Client: The target is the PTS lactose/cellobiose transporter subunit IIA from Bacilli.

Target sequence: MEEKEIVDRDELAIVSMSTILHAGNARDFIFQAANKAAEGQFDEANQLMKQANDELIEAHHAQTSTIQKEAEGIEIPYSSLFGHAQDHVMTVKTEYNLVKEIIKLYKRLEEK

Starting nanobody: EVQLVESGGGLVQAGGSLRLSCVASGITISDRLNAWYRQPPGNERDWVATIVDDIIEYADSVKGRFTVSRDNAKNTLYLQMNSLEPEDTATYYCWDLKNEIWGQGTLVTVSS

In silico complex, binder last:
Amino acid sequence: MEEKEIVDRDELAIVSMSTILHAGNARDFIFQAANKAAEGQFDEANQLMKQANDELIEAHHAQTSTIQKEAEGIEIPYSSLFGHAQDHVMTVKTEYNLVKEIIKLYKRLEEK
Amino acid sequence: EVQLVESGGGLVQAGGSLRLSCVASGITISDRLNAWYRQPPGNERDWVATIVDDIIEYADSVKGRFTVSRDNAKNTLYLQMNSLEPEDTATYYCWDLKNEIWGQGTLVTVSS
């Protein structure tokens, strides 16, 4: 008899919550970095952006681990929470990239 | 300081109902990912349900029997448990993802 390998929904929920945690932490650091740059504190802003990137890496690793199982033929059940977690990662990654540009803009304004 | 306090546990016969409450102080529940977990005697903590934004997700073992809700005015998370069975016997914990804090737990015992 053949048994399908399927990702446990409880484990998927736990991974999803970890993803949301790390993406949320990254978002907090990103907004703090924007505030520091607005105050002219660019070294602190860059340090906060580095912390944000570290959190995004952790969020991405959790997501990639699950996607890797699917590539190996393990079925991933439908989960609104997992989808929500993926949306968090992508939106925060966009915010990260945009805030990097905003920090460059603040630097140019300061040099004038 | 941040605290979560569970209540509403007790002894109930199989087929019965209980409503658990988790009152938060020091944080605002409506802005956060919150979850219910349970720890059966001699076992590890199991995920029961999660609420974040407009998403509510349940473990398969409780879906259709348990309902999560929030009362933002009272800063309280609820778990309505219906059709209880002996396998639902556990200490139930409220959890806040952002602060990574647990309540002290409330014991639910379901007799056969």

Consultant: The structures and binding effects here are all computed estimates, and only experiments could confirm them.

Client: Numbering each chain sequentially, the binder's Lys98 in CDR3 forms a salt bridge with the target's Asp28. How does K98Q affect recognition?

Consultant: Predicted recognition suffers. Gln98 holds no steady contact with the target, probably because a neutral amide cannot replace the charge pairing. The starting design remains the incumbent.

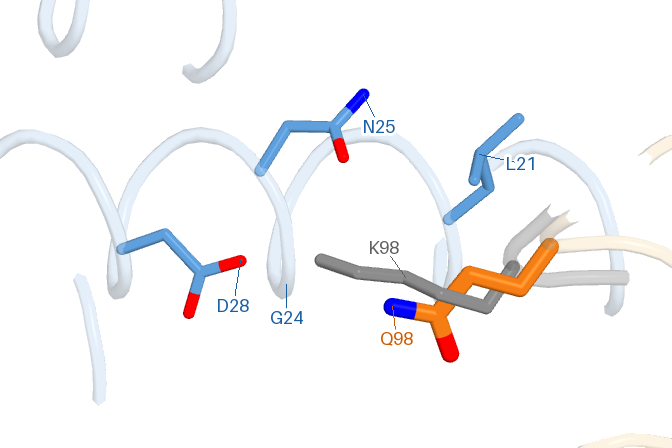
K98Q beside Leu21, Gly24, Asn25 and Asp28, with the old side chain gray, the new one orange and target residues blue. These views use one predicted model apiece and draw its polar contacts as dashes; some don't hold up in repeat predictions, and the text doesn't count them.

Client: Glu100, also in CDR3, only grazes the target's Leu21. Would E100Q disrupt binding?

Consultant: No, it enhances predicted binding, and this variant becomes the incumbent. Gln100 makes no lasting contact itself, but the binder's Arg32 now lies against the target's Gly24 and pairs with Asp28. Removing a negative charge may ease the approach to this acidic spot.

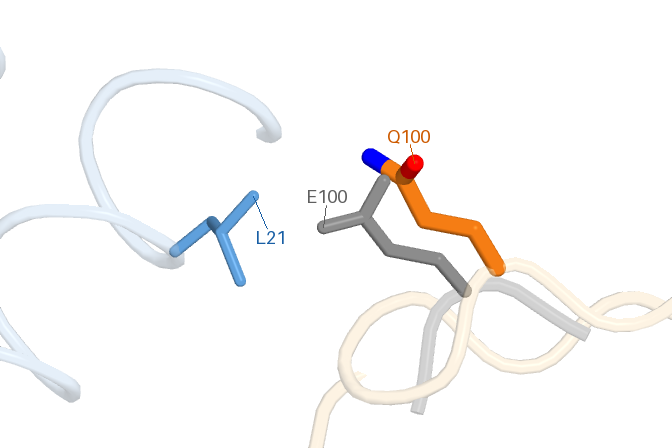
E100Q near the target's Leu21.

Client: Thr50 in CDR2 rests against the target's Met17 and Leu81. How does T50V affect the thermodynamic favourability of binding?

Consultant: The computed favourability goes down, so Thr50 stays. Valine touches the same residues, and the binder's Leu33 gains the target's Ile20, but Arg32 loses its contacts. Threonine's hydroxyl may matter, though the contacts don't show how.

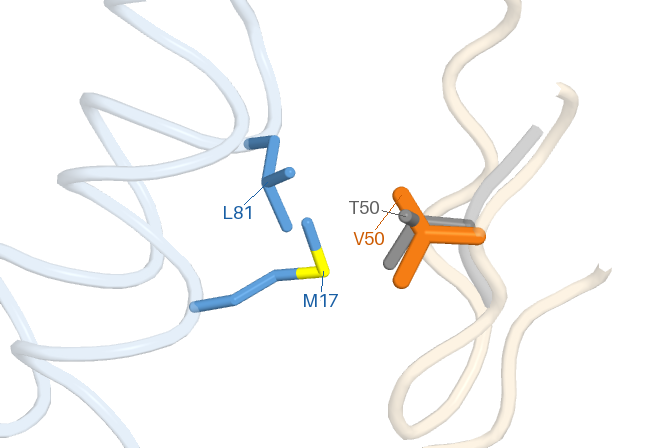
T50V with the target's Met17 and Leu81.

Client: What does T50M, at that same position against Met17 and Leu81, do to recognition?

Consultant: Predicted recognition suffers badly, and no reliable binding arrangement emerges. Methionine may be too long for the space threonine occupies.

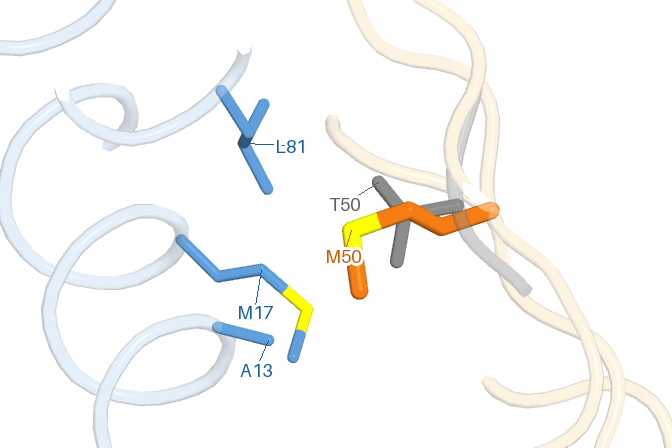
T50M with the target's Ala13, Met17 and Leu81.

Client: Glu57 in CDR2 forms a salt bridge with the target's Arg9 and touches Leu81. Would E57N disrupt binding?

Consultant: Yes, severely, in the prediction, which cannot place the binder with confidence. Asparagine is shorter and uncharged, so it presumably gives up both the reach and the attraction to Arg9.

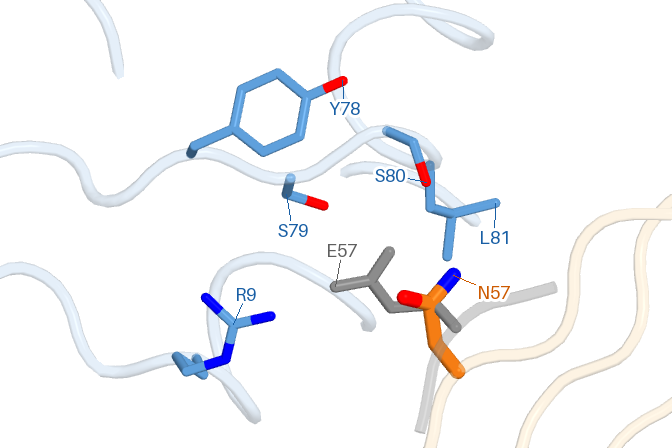
E57N with the target's Arg9, Tyr78, Ser79, Ser80 and Leu81.

Client: Back at Lys98, which pairs with the target's Asp28, how does K98L affect favourability?

Consultant: The computed favourability drops steeply, with no dependable docking. Like glutamine, leucine lacks the positive charge, and it cannot offer Asp28 a hydrogen bond either, which may explain the larger loss.

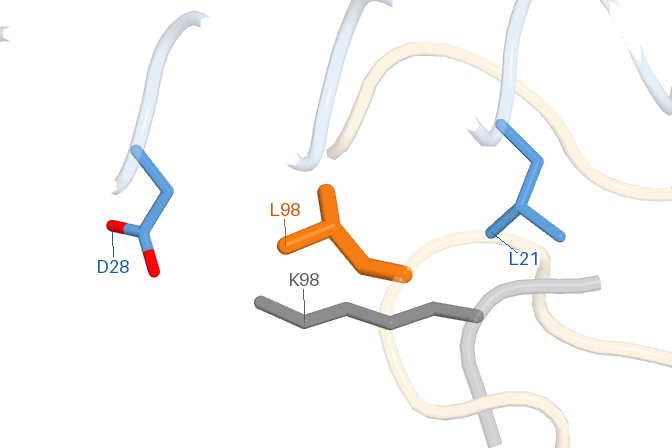
K98L with the target's Leu21 and Asp28.

Client: Tyr58 in CDR2 makes a backbone hydrogen bond to the target's Arg9. How is recognition with Y58H?

Consultant: It looks essentially the same in the model, so the incumbent stands. His58 only brushes Arg9. The binder's Glu57 gains a hydrogen bond to the backbone of the target's Ser80, while Thr50 loses Leu81. The tyrosine side chain seems to contribute little.

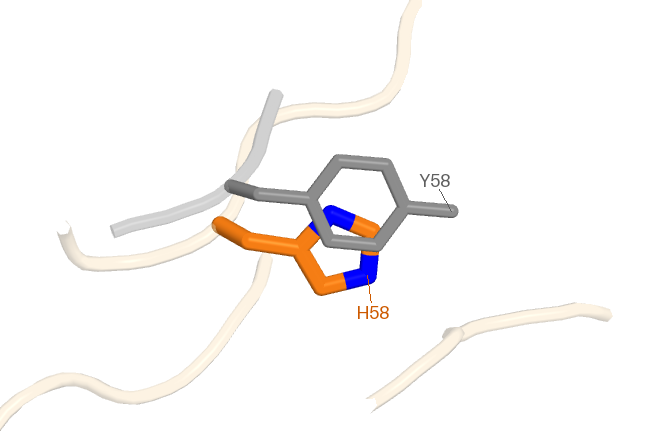
Y58H, with no target residue close enough to be drawn.

Client: Would T50D, replacing the threonine against the target's Met17 and Leu81, disrupt binding?

Consultant: Yes, predicted binding is heavily disrupted, leaving no trustworthy complex. Burying a carboxylate against hydrophobic side chains is probably costly, because it must shed water without gaining a partner.

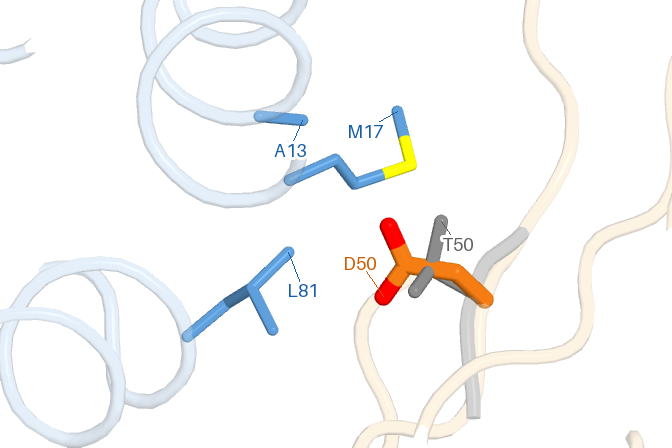
T50D laid onto the incumbent's pose, with the target's Ala13, Met17 and Leu81.

Client: Ala59 in CDR2 makes only glancing contact with the target's Asp10. What happens to favourability with A59Y?

Consultant: It falls sharply in the calculation, and the binder finds no convincing placement. A broad, rigid ring may crowd this spot while offering Asp10 no complementary charge.

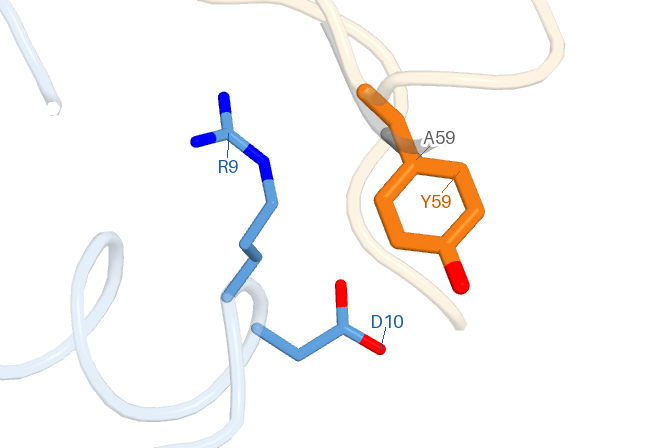
A59Y with the target's Arg9 and Asp10.

Client: Leu97 in CDR3 sits against the target's Met17 and Leu21. Can you help me understand how L97Y affects recognition?

Consultant: Modelled recognition suffers, so the mutation is dropped. Tyr97 keeps both contacts, touches the target's Ser18 and hydrogen-bonds to its backbone. The binder's Leu33 and Trp47 also gain contacts, but Arg32 loses Gly24 and Asp28. The larger ring may shift the binder into a poorer fit despite the added contacts.

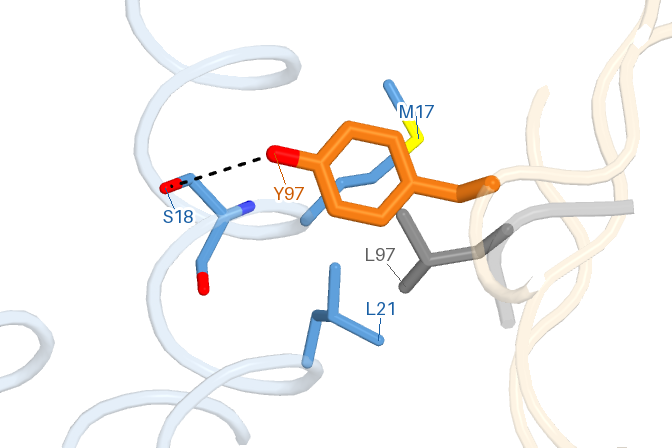
L97Y with the target's Met17, Ser18 and Leu21.

Client: Ile55 in CDR2 nestles against the target's Ser80, Leu81 and His84. Would I55N disrupt binding?

Consultant: Yes, a large loss of binding is predicted, with no credible position for the binder. A polar amide is probably a poor substitute for isoleucine's hydrophobic surface on this patch.

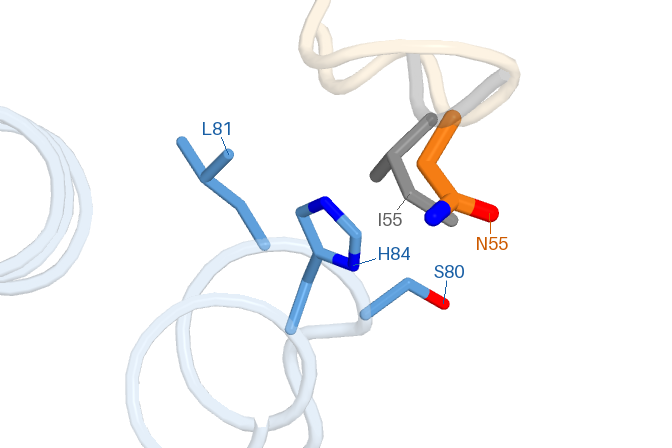
I55N laid onto the incumbent's pose, with the target's Ser80, Leu81 and His84.

Client: Arg32 in CDR1 touches the target's Gly24 and forms a salt bridge with Asp28. How does R32L affect favourability?

Consultant: The computed favourability goes down, and Arg32 stays. Leu32 has no steady target contact, hydrophobic contacts reshuffle, and Lys98 loses its salt bridge too. Leaving Asp28 without either positive partner is a likely cause.

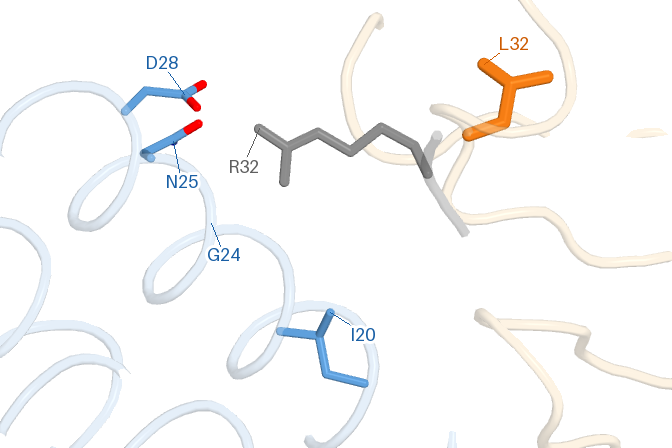
R32L with the target's Ile20, Gly24, Asn25 and Asp28.

Client: Returning to Ala59, just brushing the target's Asp10, what does A59K do to recognition?

Consultant: Predicted recognition improves, and the new incumbent carries E100Q/A59K. Lys59 lies against Asp10 and forms a salt bridge with it. Unlike tyrosine, lysine is flexible and positive, which apparently outweighs two costs: the binder's Asp46 now sits near the like-charged Asp10, and Arg32 loses Gly24 and Asp28.

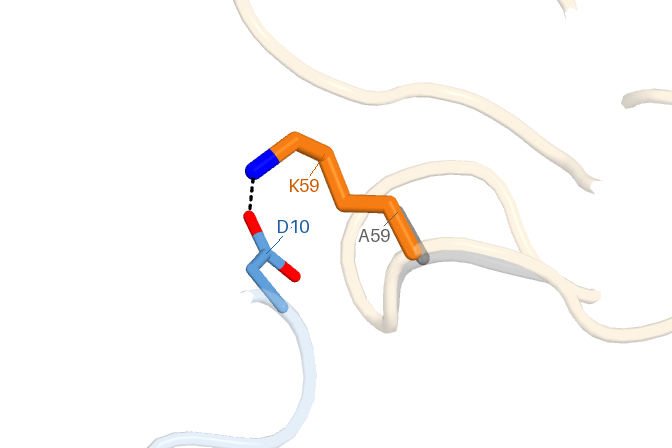
A59K with the target's Asp10.

Client: Leu97 still rests on the target's Met17 and Leu21. Would L97N disrupt binding?

Consultant: No, it is predicted to enhance binding, making E100Q/A59K/L97N the incumbent. Asn97 gives up Leu21 but touches Met17 and hydrogen-bonds to its backbone. The binder's Glu57 also gains hydrogen bonds to the target's backbone at Ser80 and Leu81, and its Lys63 no longer lies close to the like-charged Arg9. Tyrosine made a backbone bond too, so asparagine's advantage may be making one with less bulk.

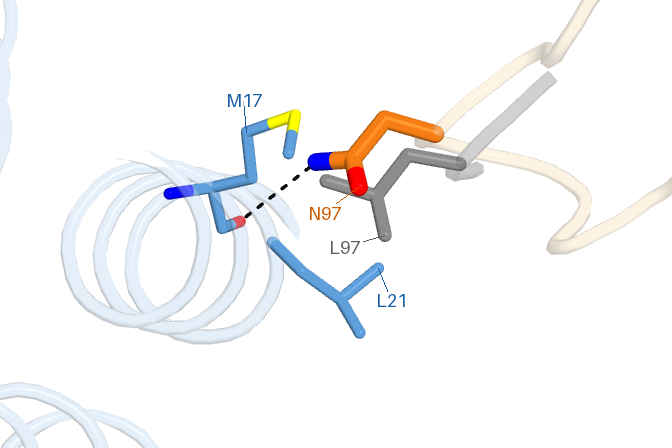
L97N with the target's Met17 and Leu21.

Client: Asp31 in CDR1 has no steady contact with the target. How does D31G affect favourability?

Consultant: The computed favourability is about the same, so the incumbent is kept. Gly31 makes no lasting contact either. A few contacts loosen elsewhere and Lys63 returns to Arg9's vicinity, with little apparent consequence.

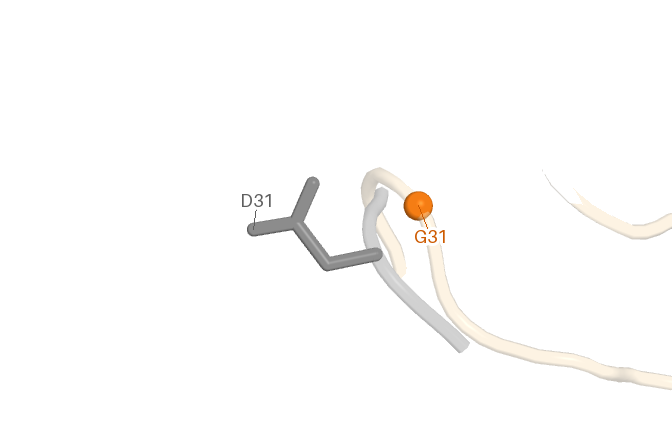
D31G, with no target residue near enough to be drawn.

Client: In this incumbent, Thr50 still touches the target's Met17 and Leu81. How does T50V affect recognition now?

Consultant: Predicted recognition suffers again, so Thr50 stays. Valine keeps both contacts, and the binder's Trp47 gains a hydrogen bond to the backbone of the target's Asp10. However, its Tyr37 loses Met17, Glu57 loses the target's Ser79, and Lys63 approaches Arg9. Threonine may help position neighbouring residues, though that is an inference.

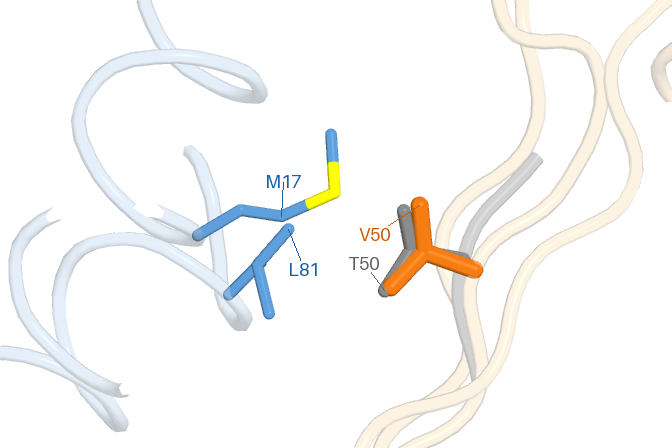
T50V in the later incumbent, with the target's Met17 and Leu81.

Client: Which design comes out best overall?

Consultant: The E100Q/A59K/L97N variant. Its predicted binding is far better than the starting design's, although the modelled interface is only moderately confident.

Final sequence: EVQLVESGGGLVQAGGSLRLSCVASGITISDRLNAWYRQPPGNERDWVATIVDDIIEYKDSVKGRFTVSRDNAKNTLYLQMNSLEPEDTATYYCWDNKNQIWGQGTLVTVSS

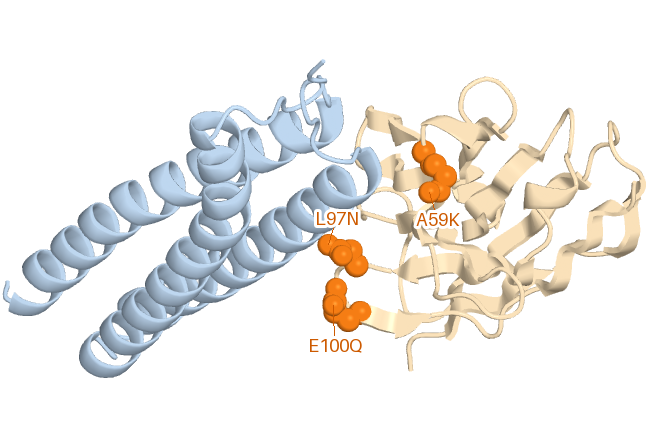
The final complex, with the target pale blue, the binder pale orange and the side chains that differ from the start as orange spheres.

Client: What does this target want from a binder?

Consultant: The predictions favour a close fit over its helices, flanked by complementary charges. The target's Met17 is central, contacted by the binder's Leu33, Tyr37, Thr50 and Asn97. Position 50 does best with threonine, ahead of valine and far ahead of methionine or aspartate. Position 97 favours a compact amide that can reach the target's backbone. The patch around the target's Leu81 and His84 favours hydrophobic Ile55, with the binder's Val52 and Asp53 also meeting His84.

Around these, the predictions favour acidic Glu57 facing the target's Arg9, joined by the binder's Asp60, along with Lys59 facing Asp10 and Lys98 facing Asp28. Arginine is preferred to leucine at binder position 32, although its salt bridge comes and goes, and neutral glutamine is preferred to glutamate at 100. Positions 31 and 58 tolerate the substitutions tried. The changes to avoid are removing the charge at 32, 57 or 98, putting a polar amide at 55, adding length or charge at 50, and placing a bulky ring at 59 or 97.